The target was cysteine proteinase inhibitor 7 from Coffea.

Target sequence: MTEVATNFQMADITANHQITEVANNYMKEFQSTEVDAILKQAGETKLIVPGGWTPVNPLDPHIQELGRFAVDEHNKTTKNKLVFVAVVAGLQKPLGFATLYWLLIAAKDSKGKLGLYKALVIEYLTGVKKLLYFGAVPFVIKNKD

Starting minibinder sequence: LKELLRFLMKVAKMYVKQAKKAPGEEARMMLKTAEKLVKAILENAEDEEEKKEYEREYREVRQ

Folding the sequences together gives this model.
Amino acid sequence: MTEVATNFQMADITANHQITEVANNYMKEFQSTEVDAILKQAGETKLIVPGGWTPVNPLDPHIQELGRFAVDEHNKTTKNKLVFVAVVAGLQKPLGFATLYWLLIAAKDSKGKLGLYKALVIEYLTGVKKLLYFGAVPFVIKNKD
Amino acid sequence: LKELLRFLMKVAKMYVKQAKKAPGEEARMMLKTAEKLVKAILENAEDEEEKKEYEREYREVRQ
Repeated sequence: MTEVATNFQMADITANHQITEVANNYMKEFQSTEVDAILKQAGETKLIVPGGWTPVNPLDPHIQELGRFAVDEHNKTTKNKLVFVAVVAGLQKPLGFATLYWLLIAAKDSKGKLGLYKALVIEYLTGVKKLLYFGAVPFVIKNKD
Repeated sequence: LKELLRFLMKVAKMYVKQAKKAPGEEARMMLKTAEKLVKAILENAEDEEEKKEYEREYREVRQ
């Protein structure tokens, strides 16, 4: 283990595979055309680059910070009072000069009711972040129906 | 709502399982996230029996 730990990241690979199940469910709900449409509407067509979406570890403190940022920014611009709980899944897309994050966020509304929200965040190499999209996600399971 | 809470409980259990494999400080942060999620789940459970079941599930995975 010690020798392997110095040369390989086997523990990290295993942890990523275990998180993949949550990310896979999120990816089944993911539609790249949806993000492309959001970027076009925001006038950010230069951010539309083919491919490159890969799962993130939602337990990463940085990912949790990105989710908190998204909720805080949403609250500032819409005067909503969502309470951030956790990022439960996410995807990233490196662009070279920045990284796009498509995050699934659990938050409570002003009545304390849990809901799911999607956020598109861009983080530049400088560390500057911008919220590009935030919206409620109805948890419409594909039921046994 | 019940299906959302069940989904989030599965996520919280996965967080705990990964925390058991992580080094101490990372494990603590993962457990904090799982605890926040479970607290929110319990606050949203409408049925006392369902709430008790979620509490039991979390307690078992934390062992």

The structures and the effects on binding were all computed rather than measured, so any of them may be mistaken.

## Trial 1: K17R

With K17R, in the binder's first helix, the design was predicted to bind better than the starting sequence. Lys17 had made no lasting contact with the target, whereas arginine just reached the target's Gln18. Its longer side chain and broad polar tip may have suited that glutamine, though so faint a contact was a thin explanation. This became the best design so far.

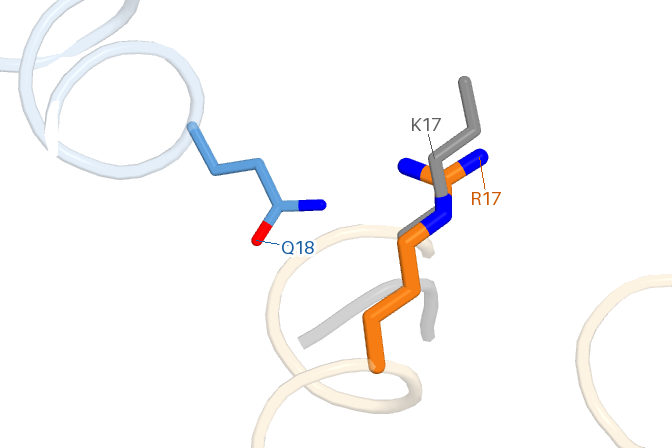
K17R beside target Gln18, with the old side chain in gray, the new one in orange and the target's residues in blue. Here and below, any dashes link polar atoms that lie close in one sampled model; the discussion ignores those that don't recur across predictions.

## Trial 2: E3D/M30Y

Next came E3D/M30Y, one change in each of the first two helices, and predicted affinity was higher. Asp3 lay against the target's Phe139, as the longer glutamate had, and Tyr30 took over methionine's contact with target Leu59. The partners stayed the same, so the contacts did not explain the gain, and neither change could be credited alone. Both were carried forward.

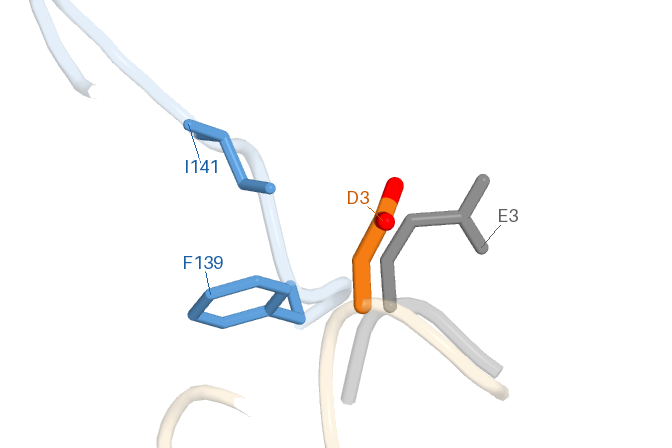
The E3D change, with target Phe139 and Ile141.

## Trial 3: F7Y

F7Y added a hydroxyl to a ring on the first helix, and the design was predicted to bind worse. Phe7 had rested against the target's Val22 and Phe139, but tyrosine kept only Phe139. Elsewhere, binder Arg17 gained a hydrogen bond to target Gln18, while binder Lys36 lost its bond to the backbone of target Val85. The polar hydroxyl probably sat poorly among these greasy side chains. Phenylalanine stayed.

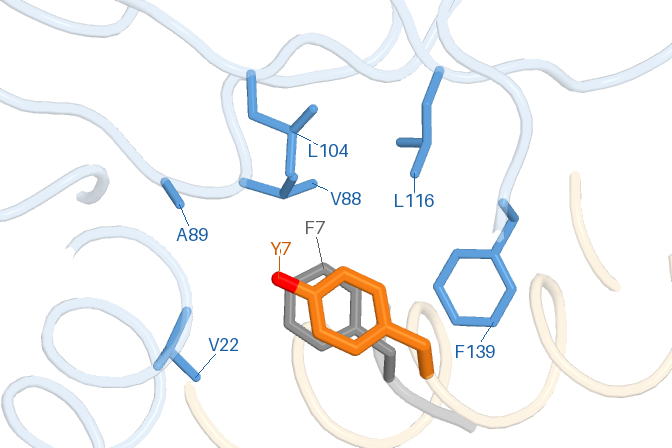
F7Y among target Val22, Val88, Leu116 and Phe139.

## Trial 4: K36R

On the second helix, K36R left predicted affinity about where it was. Lysine and arginine both hydrogen-bonded to the backbone of target Val85, and both put a positive charge near the target's Arg68. Arginine also leaned on Val85, but the swap presumably preserved both the useful bond and any repulsion. It was not kept.

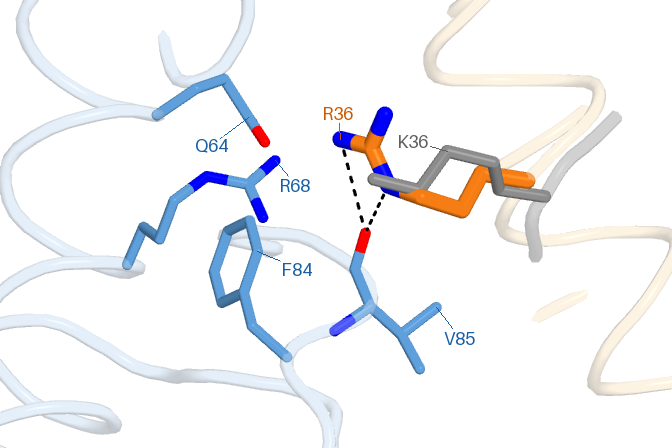
K36R with target Gln64, Arg68, Phe84 and Val85.

## Trial 5: L1N

L1N, in the loop at the binder's amino terminus, raised predicted affinity. Leucine had only grazed the target's Leu114, and asparagine brushed target Lys113 and Phe139 just as lightly. A polar residue may have been more comfortable at a chain end with so little to bury against, but the contacts offered no clear reason. Asn1 joined the best design so far.

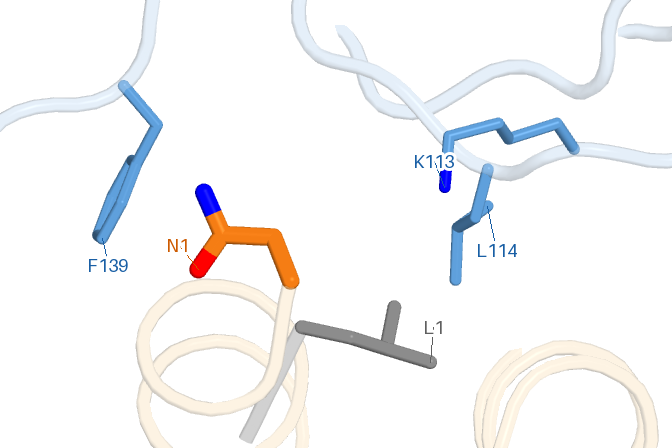
L1N near target Lys113, Leu114 and Phe139.

## Trial 6: L37T

Predicted affinity was lower with L37T, on the second helix. Leu37 had packed against the target's Val85, while the shorter threonine made only glancing contact with Val85 and Ala86. Threonine is more polar and, being branched close to the backbone, less suited to a helix, so the cost may have arisen within the binder as well as at the interface. Leucine was retained.

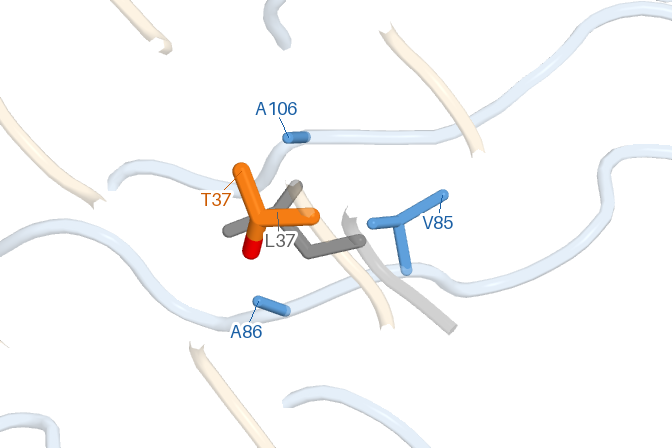
L37T alongside target Val85, Ala86 and Ala106.

## Trial 7: A40M

The design carrying A40M was predicted to bind far worse. Ala40, on the second helix, had nestled against the target's Val85, Lys108 and Leu114. Methionine met those same residues, and binder Lys36 gained a hydrogen bond to the backbone of target Phe84. The likely trouble was space: where a methyl group already reached the target, a long side chain could crowd the interface. The change was dropped.

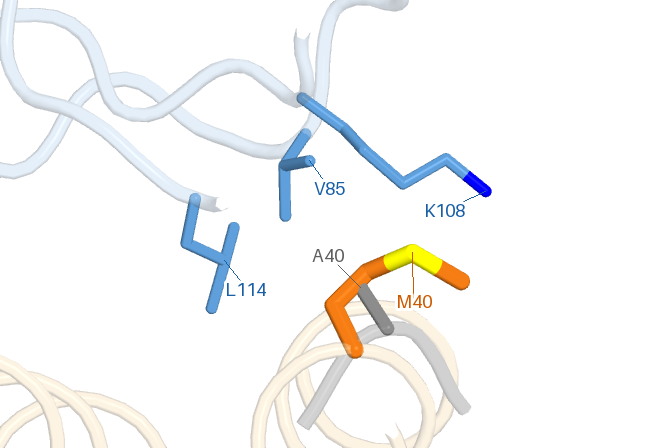
A40M with target Val85, Lys108 and Leu114.

## Trial 8: F7L

F7L replaced an aromatic side chain with an aliphatic one, and predicted affinity fell sharply. In this comparison, Phe7 sat against the target's Val88 and Phe139, whereas leucine merely skimmed target Val22 and Ile141. Being hydrophobic was apparently not enough. Together with the tyrosine result, this suggested a need for the reach and flat face of a wholly nonpolar ring. Phe7 remained.

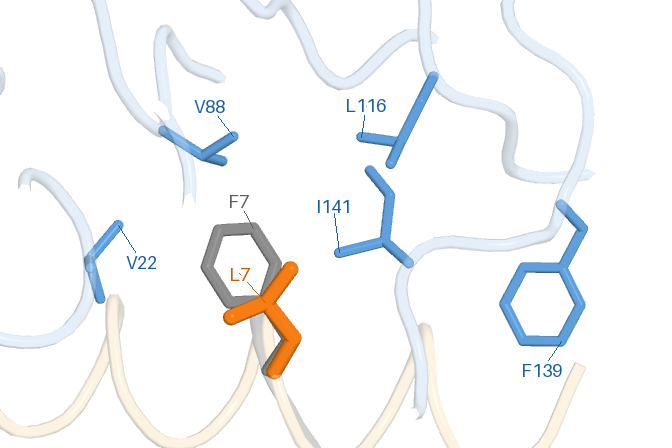
F7L amid target Val22, Val88, Phe139 and Ile141.

## Trial 9: L8M

L8M, on the first helix, made little difference to predicted binding. Methionine kept leucine's contacts with the target's Ala106 and Leu114 and added Leu116, which binder Phe7 now also met. This nonpolar patch seemed to accept a flexible side chain of similar size, but the extra contacts brought no clear benefit, and Leu8 stayed.

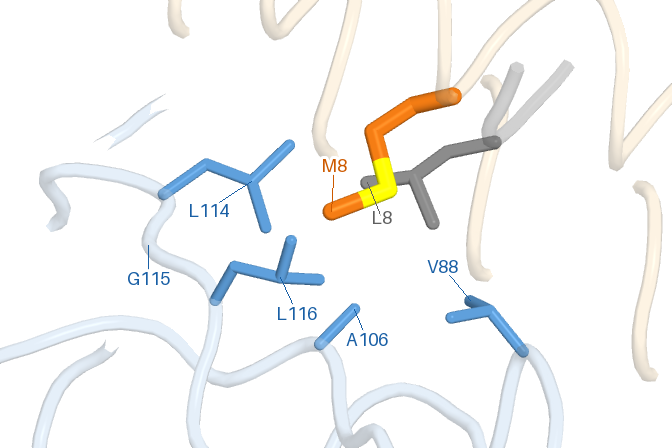
L8M beside target Ala106, Leu114 and Leu116.

## Trial 10: Y15F

Y15F removed a hydroxyl from the first helix, and the design was predicted to bind better. Tyr15 had lain against target Leu59 and hydrogen-bonded to the target's Gln64 and the backbone of Val87. Phenylalanine gave up those bonds and settled against both Pro58 and Leu59. Binder Thr33 also gained contact with Leu59, while binder Leu37 lost its packing against target Val85.

Burying a hydroxyl means stripping away its water, and perhaps the hydrogen bonds had not repaid that cost. Phe15 was carried forward.

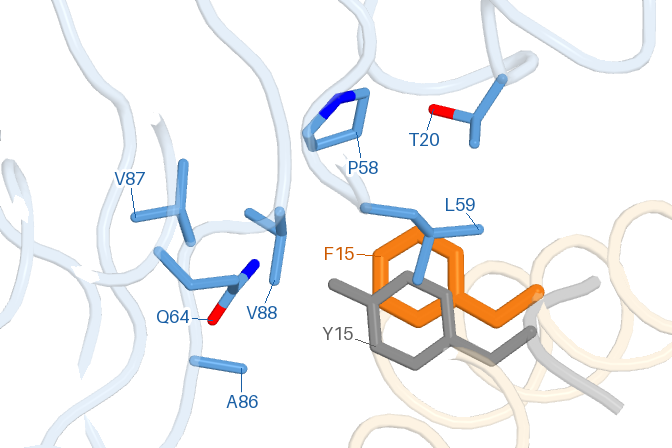
Y15F with target Pro58, Leu59, Gln64 and Val87.

## Trial 11: A40W

With A40W, predicted affinity was far lower. Alanine had fitted against the target's Val85 and Leu114, but the tryptophan variant could not be placed reliably on the target, leaving no new contacts to interpret. As with methionine, the simplest inference was that the second helix lay too close to the target here to admit a bulky residue. Ala40 was kept.

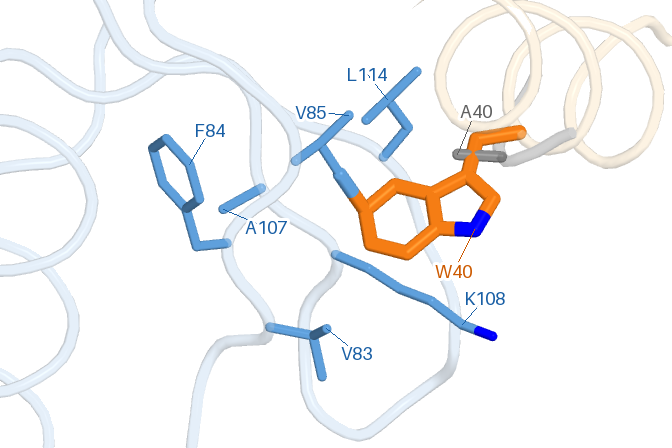
A40W and target Phe84, Val85, Lys108 and Leu114.

## Trial 12: D3F/L4Q

The D3F/L4Q variant, altered at the start of the first helix, was predicted to bind about as well as the best design so far. Asp3 had contacted the target's Phe139 and Ile141, while phenylalanine only brushed Phe139. Gln4 kept leucine's contacts with target Leu116 and Phe139 but lost Gly115. This end of the helix seemed tolerant, although opposing effects could have cancelled. Neither change was adopted.

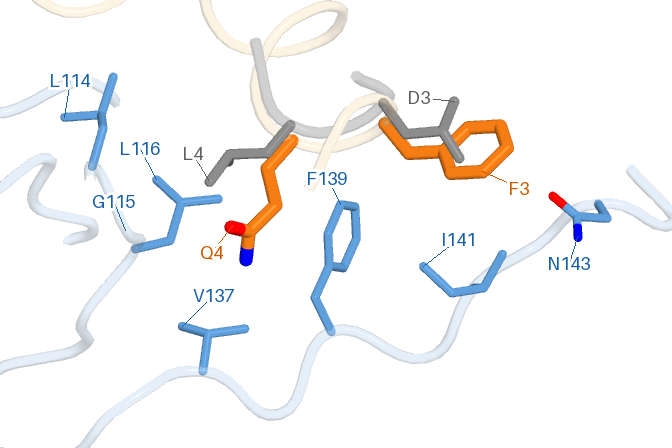
D3F/L4Q near target Gly115, Leu116, Phe139 and Ile141.

## Trial 13: D3M

Predicted affinity was essentially unchanged by D3M. Methionine stayed against the target's Phe139 and traded aspartate's contact with target Ile141 for one with Lys144. Since a longer, uncharged side chain did about as well, the negative charge at binder position 3 appeared dispensable. Asp3 stayed in place.

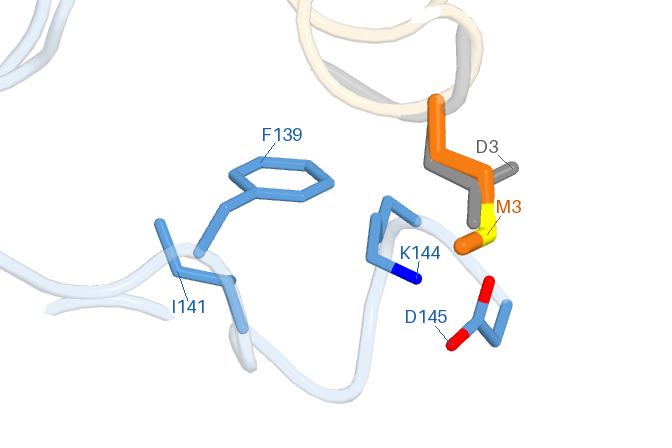
D3M with target Phe139, Ile141 and Lys144.

## Trial 14: D3Q/K10R

D3Q/K10R, both on the first helix, also gave about the same predicted affinity. Gln3 held on to target Phe139 but not Ile141, and neither lysine nor arginine at binder position 10 made a persistent contact with the target. That fitted a permissive position 3 and a position 10 with little part in the interface. The pair was set aside.

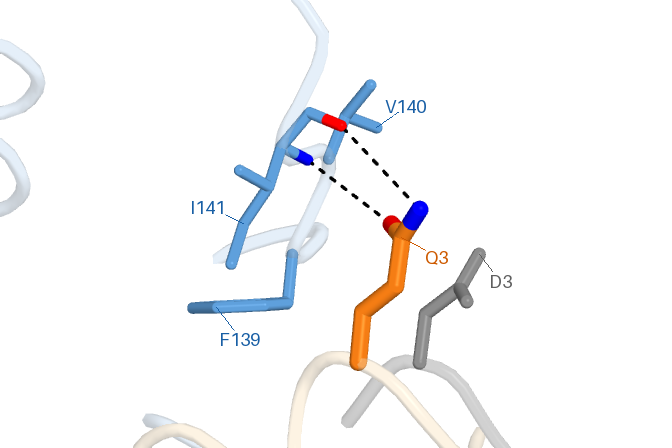
The D3Q change beside target Phe139, Val140 and Ile141.

## Trial 15: I41M

After I41M, on the second helix, the design was predicted to bind much as before. Isoleucine and methionine each only grazed the target's Leu114. Exchanging one nonpolar side chain for another at the margin of the interface probably altered little that the target encountered. Ile41 was retained.

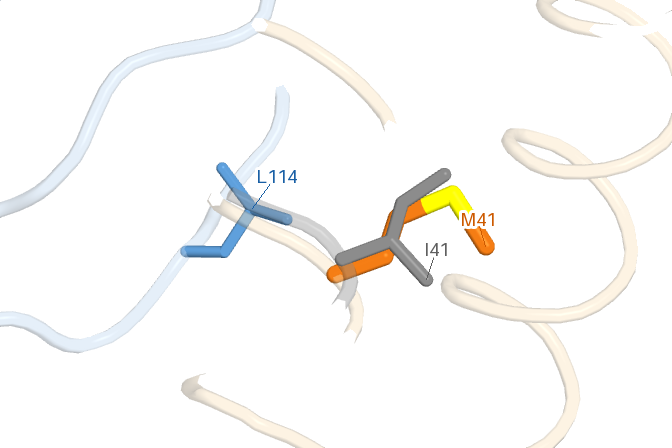
I41M next to target Leu114.

## Trial 16: K36R

K36R returned, now in a binder carrying Asn1 and Phe15, and predicted affinity again held level. Arginine preserved the hydrogen bond to the backbone of target Val85 and packed against that residue, as binder Leu37 now did too. Its charge still sat near the target's Arg68. The added packing seemed to count for little in either background, and lysine stayed.

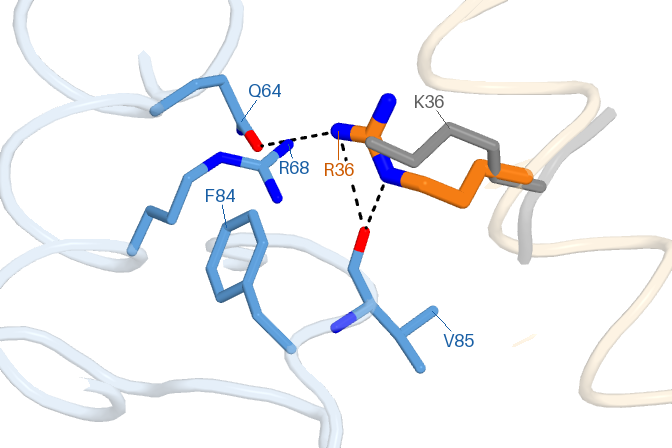
K36R alongside target Gln64, Arg68, Phe84 and Val85.

## Trial 17: L8Y/L37V

L8Y/L37V altered both interface helices, and the design was predicted to bind far worse. Leu8 had rested on target Leu114, and Leu37 had lightly touched the target's Val85, Val88 and Ala106. No dependable bound arrangement emerged for the variant. Tyrosine may have been too large or polar at position 8, or valine, branched like threonine, may have suited position 37 poorly. The trial could not separate these possibilities, and both changes were discarded.

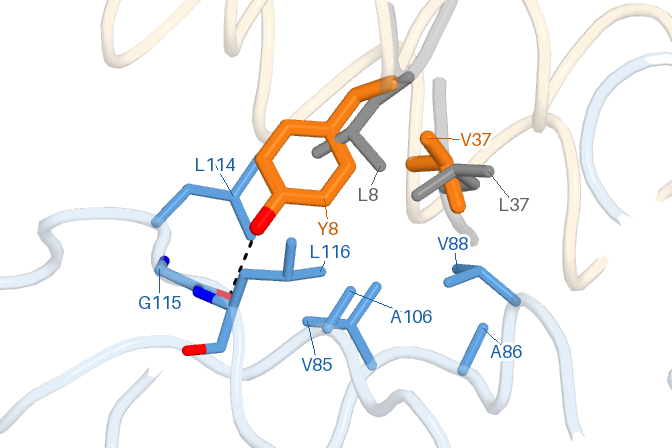
L8Y/L37V among target Val85, Val88, Ala106 and Leu114.

## Trial 18: F15D/I41V

F15D/I41V left predicted affinity roughly the same. Asp15 kept contact with target Leu59 but lost Pro58, while Val41 skimmed target Leu114 as isoleucine had. Binder Leu37 gained packing against the target's Val85 and Ala86, and binder Lys36 was no longer close to target Arg68.

Those adjustments may have offset the loss of the ring. At least in this pairing, position 15 did not need to be aromatic, so ring packing alone was a doubtful explanation for the earlier gain there. Neither change was kept.

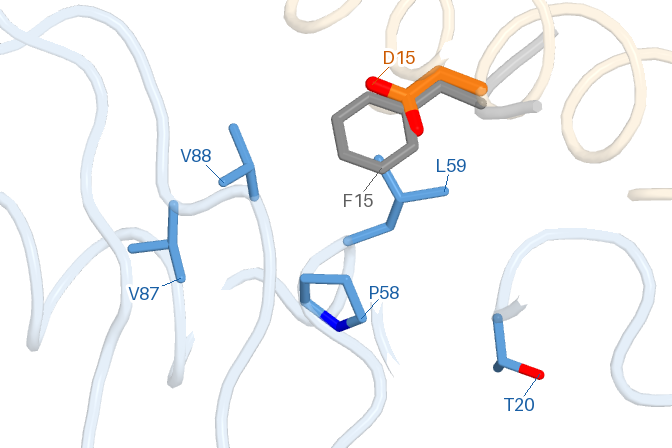
The F15D change with target Thr20, Pro58, Leu59 and Val87.

## Trial 19: F7V/K36M

Predicted affinity was much lower with F7V/K36M. Phe7 had spanned the target's Val22, Leu116 and Phe139, whereas valine reached only Val22. Met36 removed the charge near target Arg68 and packed against Val85, but gave up the hydrogen bond to its backbone. The binder also shifted: its Met14 met target Leu59, its Thr33 left that residue, and its Leu37 settled against target Val85 and Ala86.

Losing the ring was a plausible cause, given F7L, but the share due to K36M was unknown. The pair was rejected.

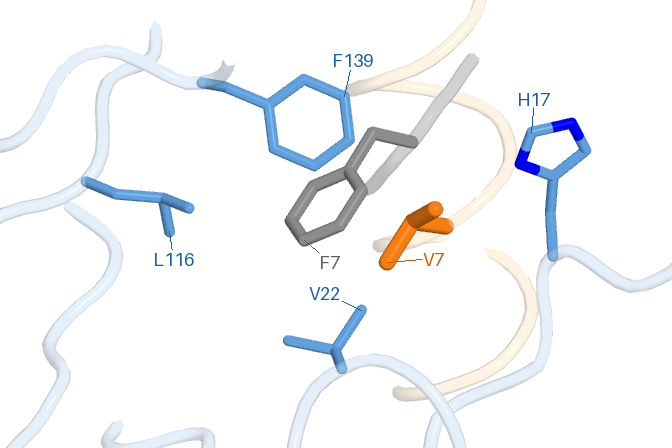
The F7V change near target Val22, Leu116 and Phe139.

## The best design and what the predictions favored

The best design overall carried L1N/E3D/Y15F/K17R/M30Y. It was predicted to bind far better than the starting design, and its interface was modelled with confidence.

Final sequence: NKDLLRFLMKVAKMFVRQAKKAPGEEARMYLKTAEKLVKAILENAEDEEEKKEYEREYREVRQ

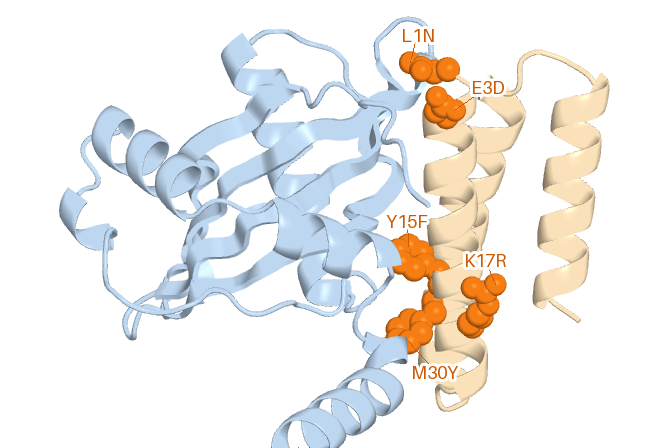
The whole final complex, with the target in pale blue, the binder in pale orange and the side chains that differ from the start as orange spheres.

The predictions favored two helices laid across a largely nonpolar surface, with the clearest demands at binder positions 7 and 40. Position 7 did best as phenylalanine, against the target's Val22, Leu116 and Phe139. Position 40 did best as a small alanine, against target Val85 and Leu114. Around them, leucine or methionine served at position 8, and leucine was preferred at position 37.

The binder's Phe15, Gln18, Tyr30 and Thr33 gathered around target Leu59, with phenylalanine favored over tyrosine at position 15. Along the second helix, binder Lys36 bonded to the backbone of target Val85, a job arginine did equally well. Binder Glu43 formed a salt bridge with target Lys108, and binder Asn44 bonded to the backbone of target Gly112 and Leu114, though neither position was varied. At the edges, the predictions preferred Asn1 and Arg17, while positions 3 and 41 tolerated several side chains.

The things to avoid, by these predictions, were bulk at position 40, a smaller or hydroxyl-bearing residue at position 7, threonine at position 37, and Tyr8 combined with Val37. Above all, they favored side chains that fitted the space available, since an extra contact or hydrogen bond did not reliably raise predicted affinity.